# Mutating a nanobody against a Pseudomonas DUF4440 protein

The target is a DUF4440 domain-containing protein from Pseudomonas.

Target sequence: MLNAHVHLASCLERRRCEALLKSDQAELDLLLSPKLVYMHSTGVRDNKNSFLTKLADGSLKYLSLEFSQIGAQASDDSLIVTGLMTAKVLKAGQEKAVSSLFMTVWANEELAGGRRWRLFAHQGCPKV

Starting nanobody, numbered sequentially like the target: EVQLVESGGGLVQAGGSLRLSCVASGIDLSNYMLAWYRQPPGNERDWVATIDGSLTEYADSVKGRFTVSRDNAKNTLYLQMNSLEPEDTATYYCWDFQEKIWGQGTLVTVSS

The predicted pose of the binder on its target:
Amino acid sequence: MLNAHVHLASCLERRRCEALLKSDQAELDLLLSPKLVYMHSTGVRDNKNSFLTKLADGSLKYLSLEFSQIGAQASDDSLIVTGLMTAKVLKAGQEKAVSSLFMTVWANEELAGGRRWRLFAHQGCPKV
Amino acid sequence: EVQLVESGGGLVQAGGSLRLSCVASGIDLSNYMLAWYRQPPGNERDWVATIDGSLTEYADSVKGRFTVSRDNAKNTLYLQMNSLEPEDTATYYCWDFQEKIWGQGTLVTVSS
């Protein structure tokens, strides 16, 4: 069981990564908590709806995206994940390379359709 | 409530094959993140394989020999074990990451 939390975190972040790359609204609707607090490394704040809107209208698009250096700790029905995001994004028509440390909180929520691990919180931090 | 029941274990000679089953009740496995773990005699449980949607992942020690799959119509998770070695001797458990439940386990003994 020593690495069970890191394995869970890696699987969840891989699903999030793939969904972001594809701008997959249906998958993201399943993965994101209705209570999501999303803090970008730039200081911009989103909730679930505003984040999904940016992906849907193309004002934020991930051209490439990789999550690495995954660490995890669990507390009851919460999983705190840390990692490194390396990405190329298209934002307002301009490509930008991004390298950010992140912390996510996943919650094992009971909603219609059963229990699911959903992204509850995200904080990005620029890597220096 | 939610139950996982493993079966298919037994005694097999080295180089042989077995297929383990894990039948679920109380949940629909089609969208769940599931895993196989194994506990060698006198040791802790070790991760073997994970299936999450269409994605699969394997421990290095079993990669290329074991295959995890699922049959949604039968609500069953499988572990196909080929080229078995004595080091694969263990009780095998299925695990549900969402419900945080284990099955009762099925014993696999690989003789040399």
């Amino acid at each position: 069981m020593l690495n069970a939390h890191v394995h869970l975190a890696s699987c969840l972040e891989r699903r999030r990564c793939e969904a972001l790359l594809k701008s997959d609204q249906a998958e993201l609707d399943l993965l994101l908590s209705p209570k999501l607090v999303y803090m970008h490394s730039t200081g911009v704040r989103d909730n679930k709806n505003s984040f999904l809107t940016k992906l849907a209208d193309g004002s934020l698009k991930y051209l490439s995206l990789e999550f690495s250096q995954i660490g995890a700790q669990a507390s009851d029905d919460s999983l705190i994940v840390t990692g490194l995001m390396t990405a190329k994004v298209l934002k307002a028509g301009q490509e930008k390379a991004v390298s950010s440390l992140f912390m996510t909180v996943w919650a094992n929520e009971e909603l219609a359709g059963g229990r699911r691990w959903r992204l509850f919180a995200h904080q990005g931090c620029p890597k220096v | 409530e939610v139950q996982l029941v493993e079966s298919g274990g037994g005694l097999v000679q080295a180089g042989g094959s077995l297929r383990l089953s894990c039948v679920a009740s109380g949940i629909d496995l089609s969208n769940y993140m599931l895993a196989w773990y194994r506990q060698p005699p006198g040791n802790e449980r070790d991760w073997v394989a994970t299936i999450d949607g269409s994605l699969t992942e394997y421990a290095d020690s079993v990669k290329g020999r074991f295959t995890v799959s699922r049959d949604n119509a039968k609500n069953t998770l499988y572990l196909q074990m080929n080229s078995l070695e004595p080091e694969d001797t263990a009780t095998y458990y299925c695990w549900d990451f969402q419900e945080k439940i284990w099955g009762q386990g099925t014993l696999v003994t690989v003789s040399s």

Every structure and outcome here is computed, and none rests on a binding measurement.

## Step 1: Thr50→Ile

Per the model, binding after Thr50→Ile moves neither up nor down relative to the starting design. In the binder's CDR2, Thr50 lies against the target's helical His7 and hydrogen-bonds to it. Isoleucine has no hydroxyl for that bond, but it still touches His7 and also reaches the target's Cys11. The added nonpolar contact may offset the lost polar one. The starting design remains the current lead.

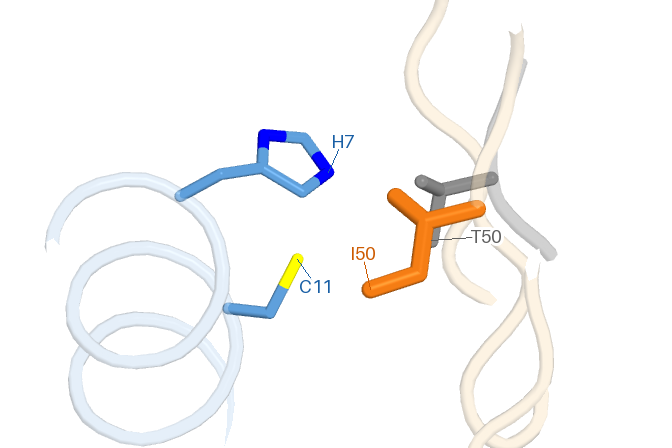
Thr50→Ile beside target His7 and Cys11, with the old side chain in gray, the new one in orange and the target's residues in blue. Each close-up shows one of several predicted models, with close polar atoms joined by dashes; the text follows the consensus of the predictions, so the two can differ.

## Step 2: Asn31→Asp and Gly53→Arg

The predicted effect of Asn31→Asp with Gly53→Arg on affinity is strongly beneficial. In CDR1, Asn31 only grazes the target's Arg116, whereas Asp31 forms salt bridges with Arg15 and Arg116 and a backbone hydrogen bond with Arg15. In CDR2, Gly53 has no lasting contact, while Arg53 bridges to the target's Glu27 and rests against Arg15 despite their like charges.

Elsewhere, the binder's Thr50 loses its hydrogen bond to His7, and its Asp52 gains contact with Cys11. Better charge pairing probably explains the gain, though this step cannot divide the credit. Both mutations enter the current lead.

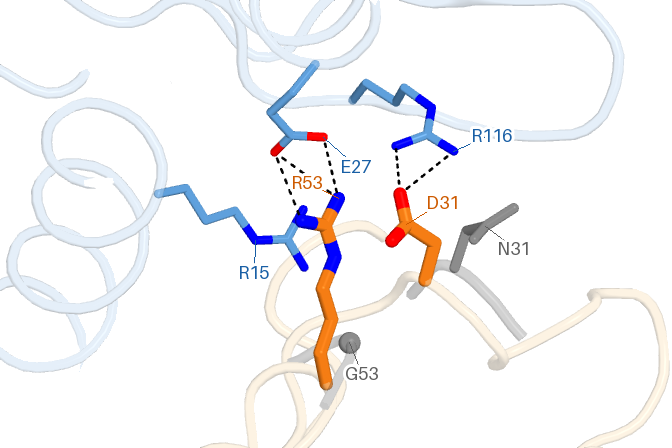
Asn31→Asp and Gly53→Arg with target Arg15, Glu27 and Arg116.

## Step 3: Tyr32→Arg

If Tyr32→Arg is introduced into the current lead, binding is expected to stay about the same. Tyr32, in CDR1, merely brushes the target's Arg15 and the stretch from Gly113 to Arg115. Arginine keeps only the faint contact with Arg15, and the binder's Glu99 stops touching Arg115. Position 32 seems too peripheral in this design for the added charge to matter. Tyrosine stays.

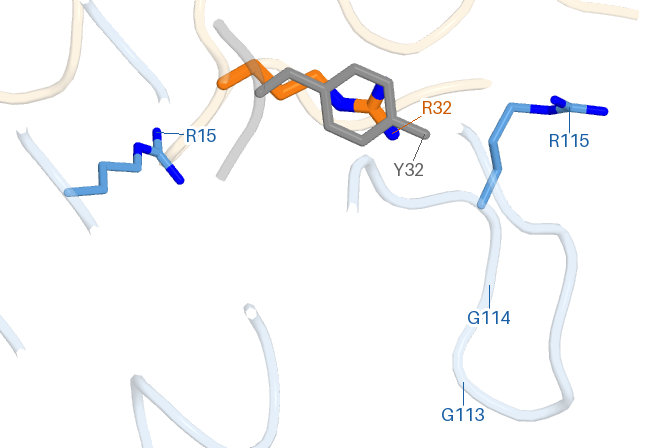
Tyr32→Arg near target Arg15, Gly113, Gly114 and Arg115.

## Step 4: Tyr32→Phe and Phe97→Leu

The variant with Tyr32→Phe and Phe97→Leu is predicted to be a weaker binder than the current lead. Phe32, like Arg32, retains only a glancing contact with the target's Arg15. In CDR3, Phe97 sits against the target's His7 and Leu8 and makes a backbone hydrogen bond to Trp117. Leucine preserves that bond and the Leu8 contact but no longer reaches His7.

The binder's Met33 also loses Leu8, while its Tyr37 and Gln98 pick up contacts with Ala4 and the Trp117 backbone, respectively. Poorer coverage of the helix is a plausible cause, but the two mutations are not separated here. Neither is kept.

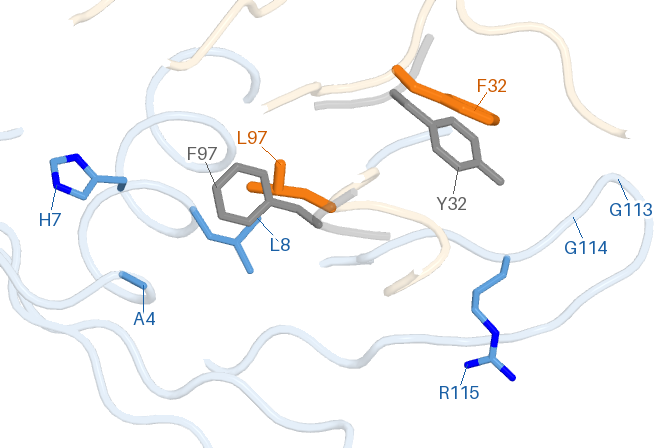
Tyr32→Phe and Phe97→Leu with target Ala4, His7, Leu8 and Gly113 to Arg115.

## Step 5: Asp52→Lys

When Asp52→Lys is put into the binder, predicted affinity falls sharply. Asp52, in CDR2, lies against the target's Cys11 and Arg15 and forms a salt bridge with the latter. With lysine, the model cannot settle on a reliable complex, so there are no new contacts to inspect. The likely cause is that a longer, positive side chain now faces an arginine-rich surface. Asp52 is retained.

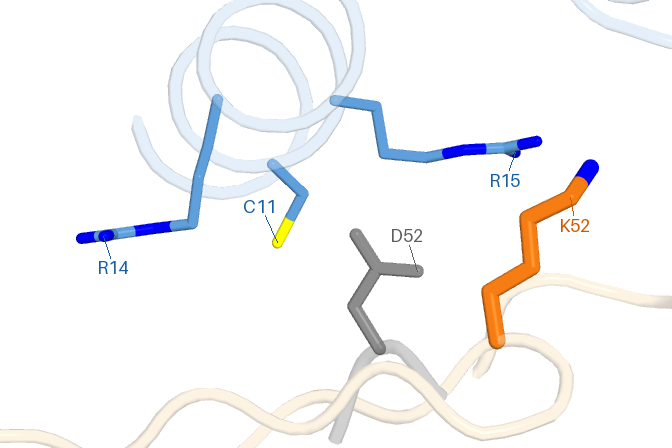
Asp52→Lys beside target Cys11, Arg14 and Arg15.

## Step 6: Gln98→Phe

With Gln98→Phe in place, computed binding rises substantially. In the current lead, this CDR3 glutamine contributes just a backbone hydrogen bond to the target's Asn108. Phenylalanine keeps the bond and lays its ring against Arg116 and Trp117 on a target strand. The binder's Tyr32 also gains a hydrogen bond to the backbone of Arg115.

An aromatic ring can lie favorably against both tryptophan and arginine, so this one probably buries surface that glutamine leaves unused. Phe98 joins Asp31 and Arg53 in the current lead.

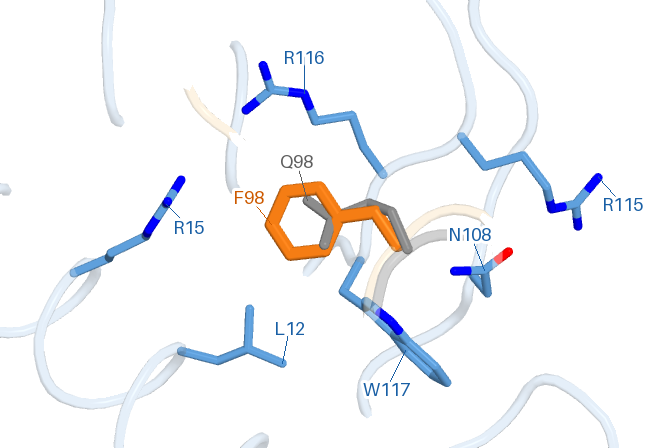
Gln98→Phe among target Asn108, Arg115, Arg116 and Trp117.

## Step 7: Asp31→Asn

Per the model, binding after Asp31→Asn moves steeply downward from the current lead. Restoring asparagine in CDR1 preserves the backbone hydrogen bond to the target's Arg15 but removes the salt bridges to Arg15 and Arg116. The binder's Phe98 loses its contact with Arg116 as well.

Because the two side chains are nearly the same shape, the comparison points to the negative charge as the valuable feature. The carboxylate may also hold Arg116 where Phe98 can meet it. Asp31 stays.

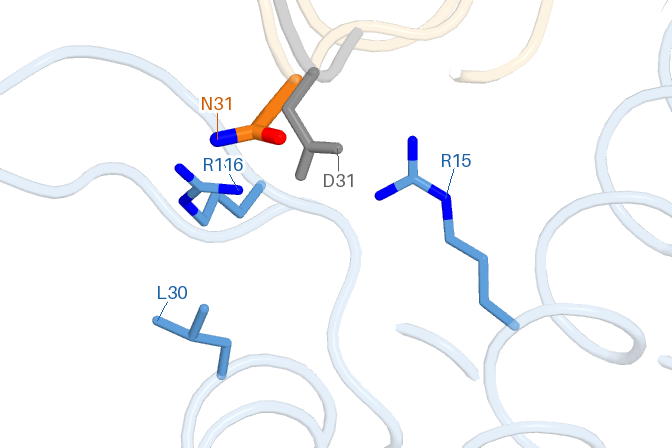
Asp31→Asn with target Arg15, Leu30 and Arg116.

## Step 8: Arg53→Gly and Phe98→Asp

The expected effect of Arg53→Gly with Phe98→Asp on affinity is strongly detrimental. Glycine at CDR2 position 53 gives up the salt bridge to the target's Glu27 and the contact with Arg15. In CDR3, Asp98 still bonds to Asn108 and touches Arg116, but it trades the ring's contact with Trp117 for a hydrogen bond to that residue's backbone. The binder's Asp31 also loses its salt bridge to Arg15.

Either mutation could be responsible. Asp98 forms no salt bridge, which suggests that simply placing an acid near arginines is not enough. The pair is discarded.

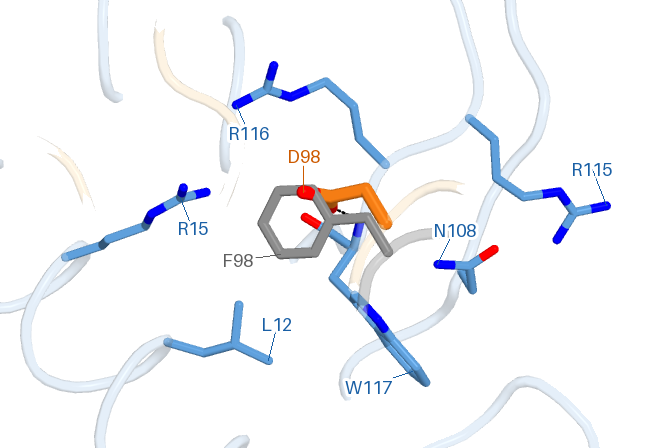
Phe98→Asp among target Asn108, Arg115, Arg116 and Trp117.

## Step 9: Met33→Ser and Arg53→Ala

If Met33→Ser and Arg53→Ala are introduced together, binding is predicted to weaken greatly. Met33, in CDR1, nestles against the target's Leu8 and Cys11, whereas the small, polar serine only skims Leu8 and Trp117. Ala53 still touches Arg15 but cannot pair with Glu27.

The binder shifts on the target, making some new contacts while its Asp31 loses its bonds to Arg15 and its Tyr32 loses the bond to Arg115. Shortening both side chains may remove support for the original position, though their separate effects are unknown. The current lead is unchanged.

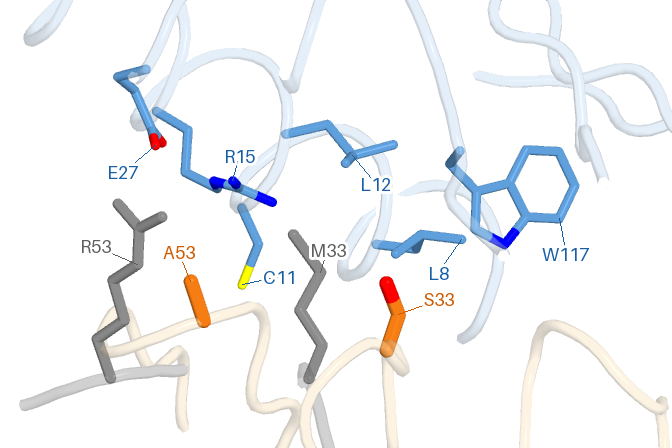
Met33→Ser and Arg53→Ala with target Leu8, Cys11, Arg15, Glu27 and Trp117.

## Step 10: Leu55→Val

The Leu55→Val variant is computed to bind about as well as the current lead. Both side chains at this CDR2 position lean on Arg14 in the target's helix. The shorter valine apparently supplies enough nonpolar surface for the contact. With no clear gain, leucine is kept.

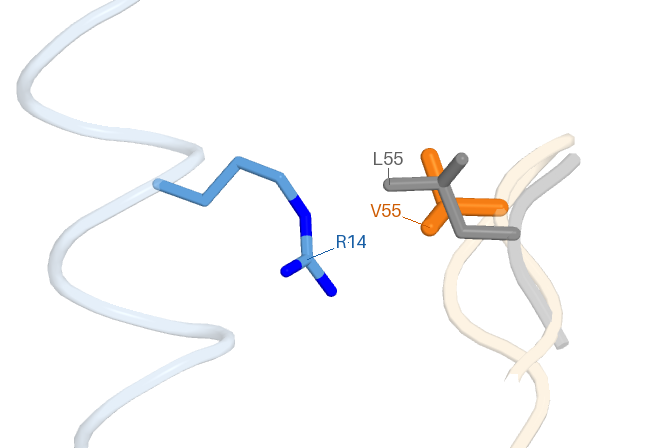
Leu55→Val beside target Arg14.

## Step 11: Glu57→Met and Phe98→Ser

When Glu57→Met and Phe98→Ser are put into the binder, modelled affinity drops markedly. In CDR2, methionine replaces the hydrogen bond from Glu57 to the target's His7 with a nonpolar contact. In CDR3, Ser98 keeps the backbone bond to Asn108 but no longer reaches Arg116 or Trp117. The binder's Phe97 gains contact with His7, while its Asp31 loses the salt bridge to Arg15.

Losing the ring is a plausible cause in light of step 6, but Met57 may contribute too. Neither mutation is carried forward.

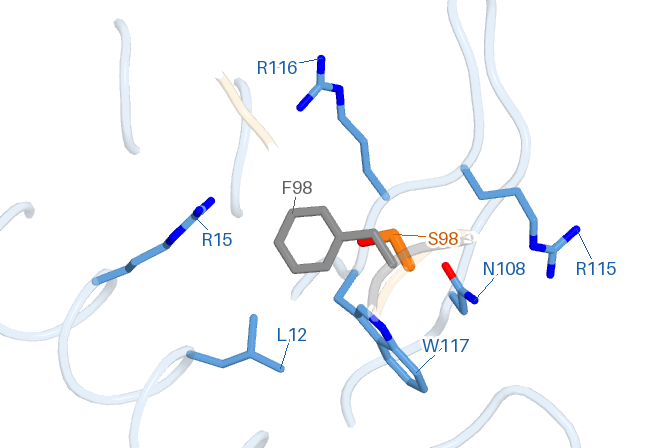
Phe98→Ser among target Asn108, Arg115, Arg116 and Trp117.

## Step 12: Phe97→Leu

With Phe97→Leu alone in place, predicted binding falls steeply. In the current lead, this CDR3 ring covers the target's Ala4 and Leu8, while its backbone bonds to Trp117. The leucine variant yields no dependable binding position.

Leucine also appears in the variant of step 4, where the predicted loss is smaller and the background differs. Both results suggest that hydrophobicity alone is insufficient and that this site favors a broad, flat ring. Phe97 remains.

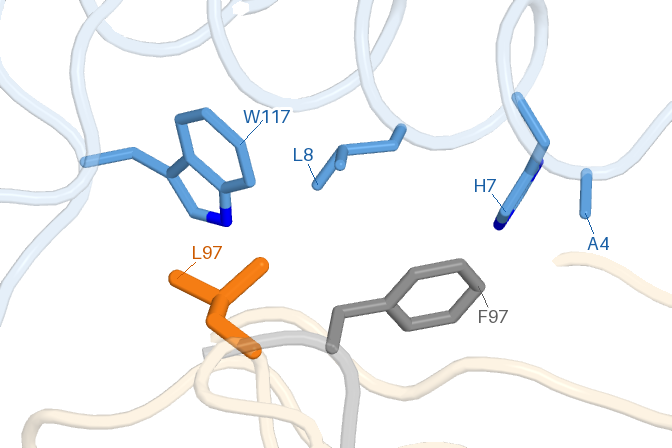
Phe97→Leu with target Ala4, His7, Leu8 and Trp117.

## Step 13: Met33→Tyr

Per the model, binding after Met33→Tyr moves far downward relative to the current lead. The flexible CDR1 methionine fits against the target's Leu8 and Cys11, but with tyrosine the binder cannot be placed with any certainty. A rigid ring tipped with a hydroxyl may be too large for the space against the helix. The mutation is dropped.

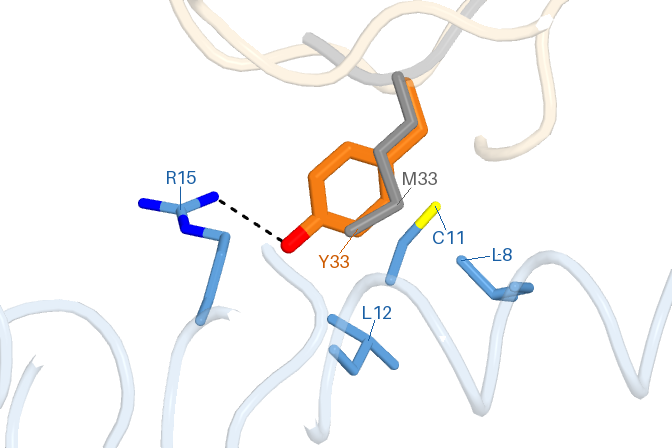
Met33→Tyr facing target Leu8, Cys11, Leu12 and Arg15.

## Step 14: Met33→Ile

The predicted effect of Met33→Ile on affinity is beneficial. Isoleucine keeps methionine's contact with the target's Cys11 and exchanges Leu8 for Arg15, farther along the same helix. The binder's Phe98 now reaches Arg115 as well.

A compact, branched side chain may fill this CDR1 site more snugly than methionine, with less flexibility to lose on binding and without the bulk of tyrosine. Ile33 becomes part of the current lead.

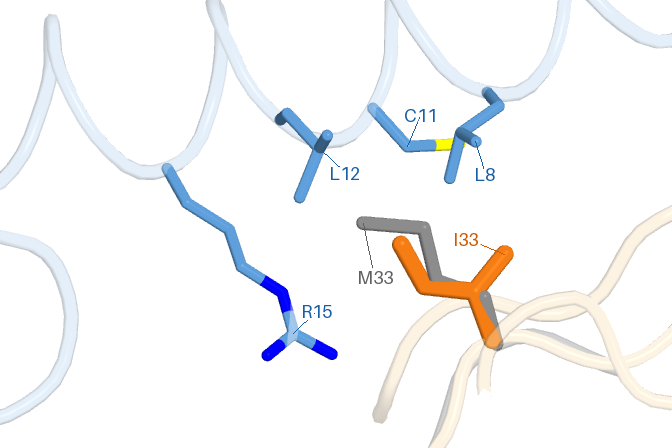
Met33→Ile facing target Leu8, Cys11, Leu12 and Arg15.

## Step 15: Phe98→Trp

If Phe98→Trp is introduced, binding is expected to weaken severely. Like phenylalanine, tryptophan at this CDR3 position bonds through its backbone to the target's Asn108 and lies against Arg115, Arg116 and Trp117. The contacts therefore do not explain the loss. The larger ring may fit less comfortably, but that is conjecture. Phe98 is retained.

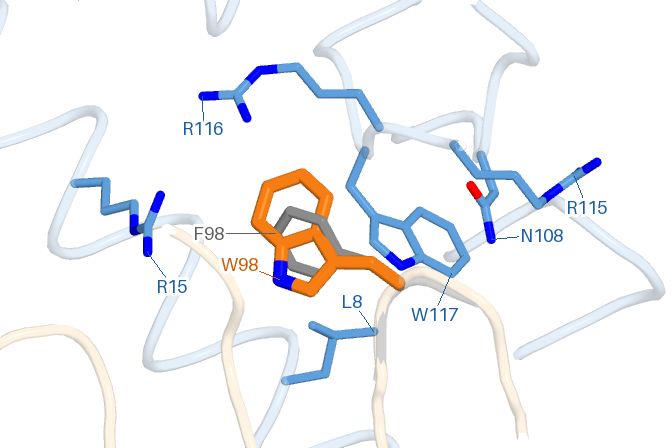
Phe98→Trp among target Asn108, Arg115, Arg116 and Trp117.

## Step 16: Phe97→Tyr

The Phe97→Tyr variant is predicted to bind much as the current lead does. Tyrosine preserves the CDR3 contacts with the target's Ala4 and Leu8, along with the backbone bond to Trp117, and its hydroxyl finds no new partner. Taken with the leucine results, this suggests that the ring is what matters. Phenylalanine stays.

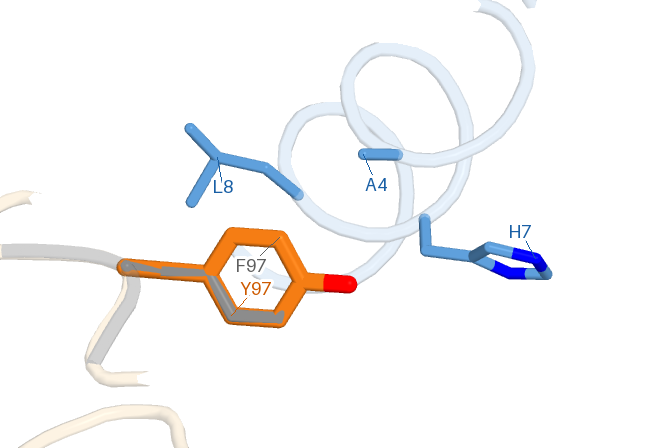
Phe97→Tyr with target Ala4, His7 and Leu8.

## Step 17: Ile33→Trp

When Ile33→Trp is put into the binder, predicted affinity falls heavily. Isoleucine tucks in from CDR1 against the target's Cys11 and Arg15, whereas tryptophan leaves the model without a trustworthy complex. The result echoes tyrosine at this position and suggests too little room for an aromatic ring. Ile33 is kept.

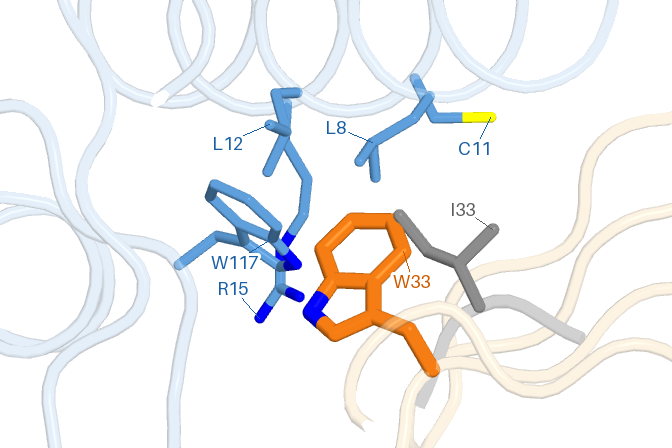
Ile33→Trp facing target Leu8, Cys11, Leu12, Arg15 and Trp117.

## The final design

The best design is the one from step 14, which carries Asn31→Asp, Met33→Ile, Gly53→Arg and Gln98→Phe. It is predicted to bind far more strongly than the starting nanobody, and its interface is modelled with confidence.

Final sequence: EVQLVESGGGLVQAGGSLRLSCVASGIDLSDYILAWYRQPPGNERDWVATIDRSLTEYADSVKGRFTVSRDNAKNTLYLQMNSLEPEDTATYYCWDFFEKIWGQGTLVTVSS

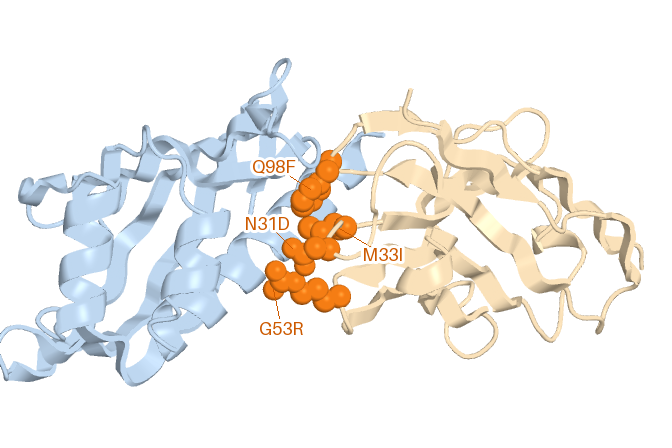
The whole final complex, with the target in pale blue, the binder in pale orange and the side chains that differ from the start as orange spheres.

## What this target wants from a binder

The predictions favor acidic side chains at binder positions 31 and 52. Asp31 pairs with the target's Arg15 and Arg116, and Asp52 with Arg14 and Arg15. The binder's Arg53 reaches the target's Glu27 and is present in the best design, although it is never tested alone. Its Glu57 and Lys100 add salt bridges to Arg14 and Asp77, respectively, and their individual worth is likewise unknown.

Nonpolar contacts appear to depend on size and shape. The predictions favor a medium aliphatic side chain at binder position 33, with isoleucine the best tried, against the target's Cys11 and Arg15. They favor phenylalanine or tyrosine at 97, over Ala4 and Leu8, and phenylalanine at 98, against Arg115 to Trp117. Binder positions 32, 50 and 55 look more forgiving, at least for the single mutations and backgrounds tried.

The predictions argue against neutralizing position 31, making 52 positive, placing an aromatic ring at 33, shrinking 97 to leucine or enlarging 98 to tryptophan. Small polar residues at 33 and 98 also fare poorly in the model, though only ever in combination with another mutation.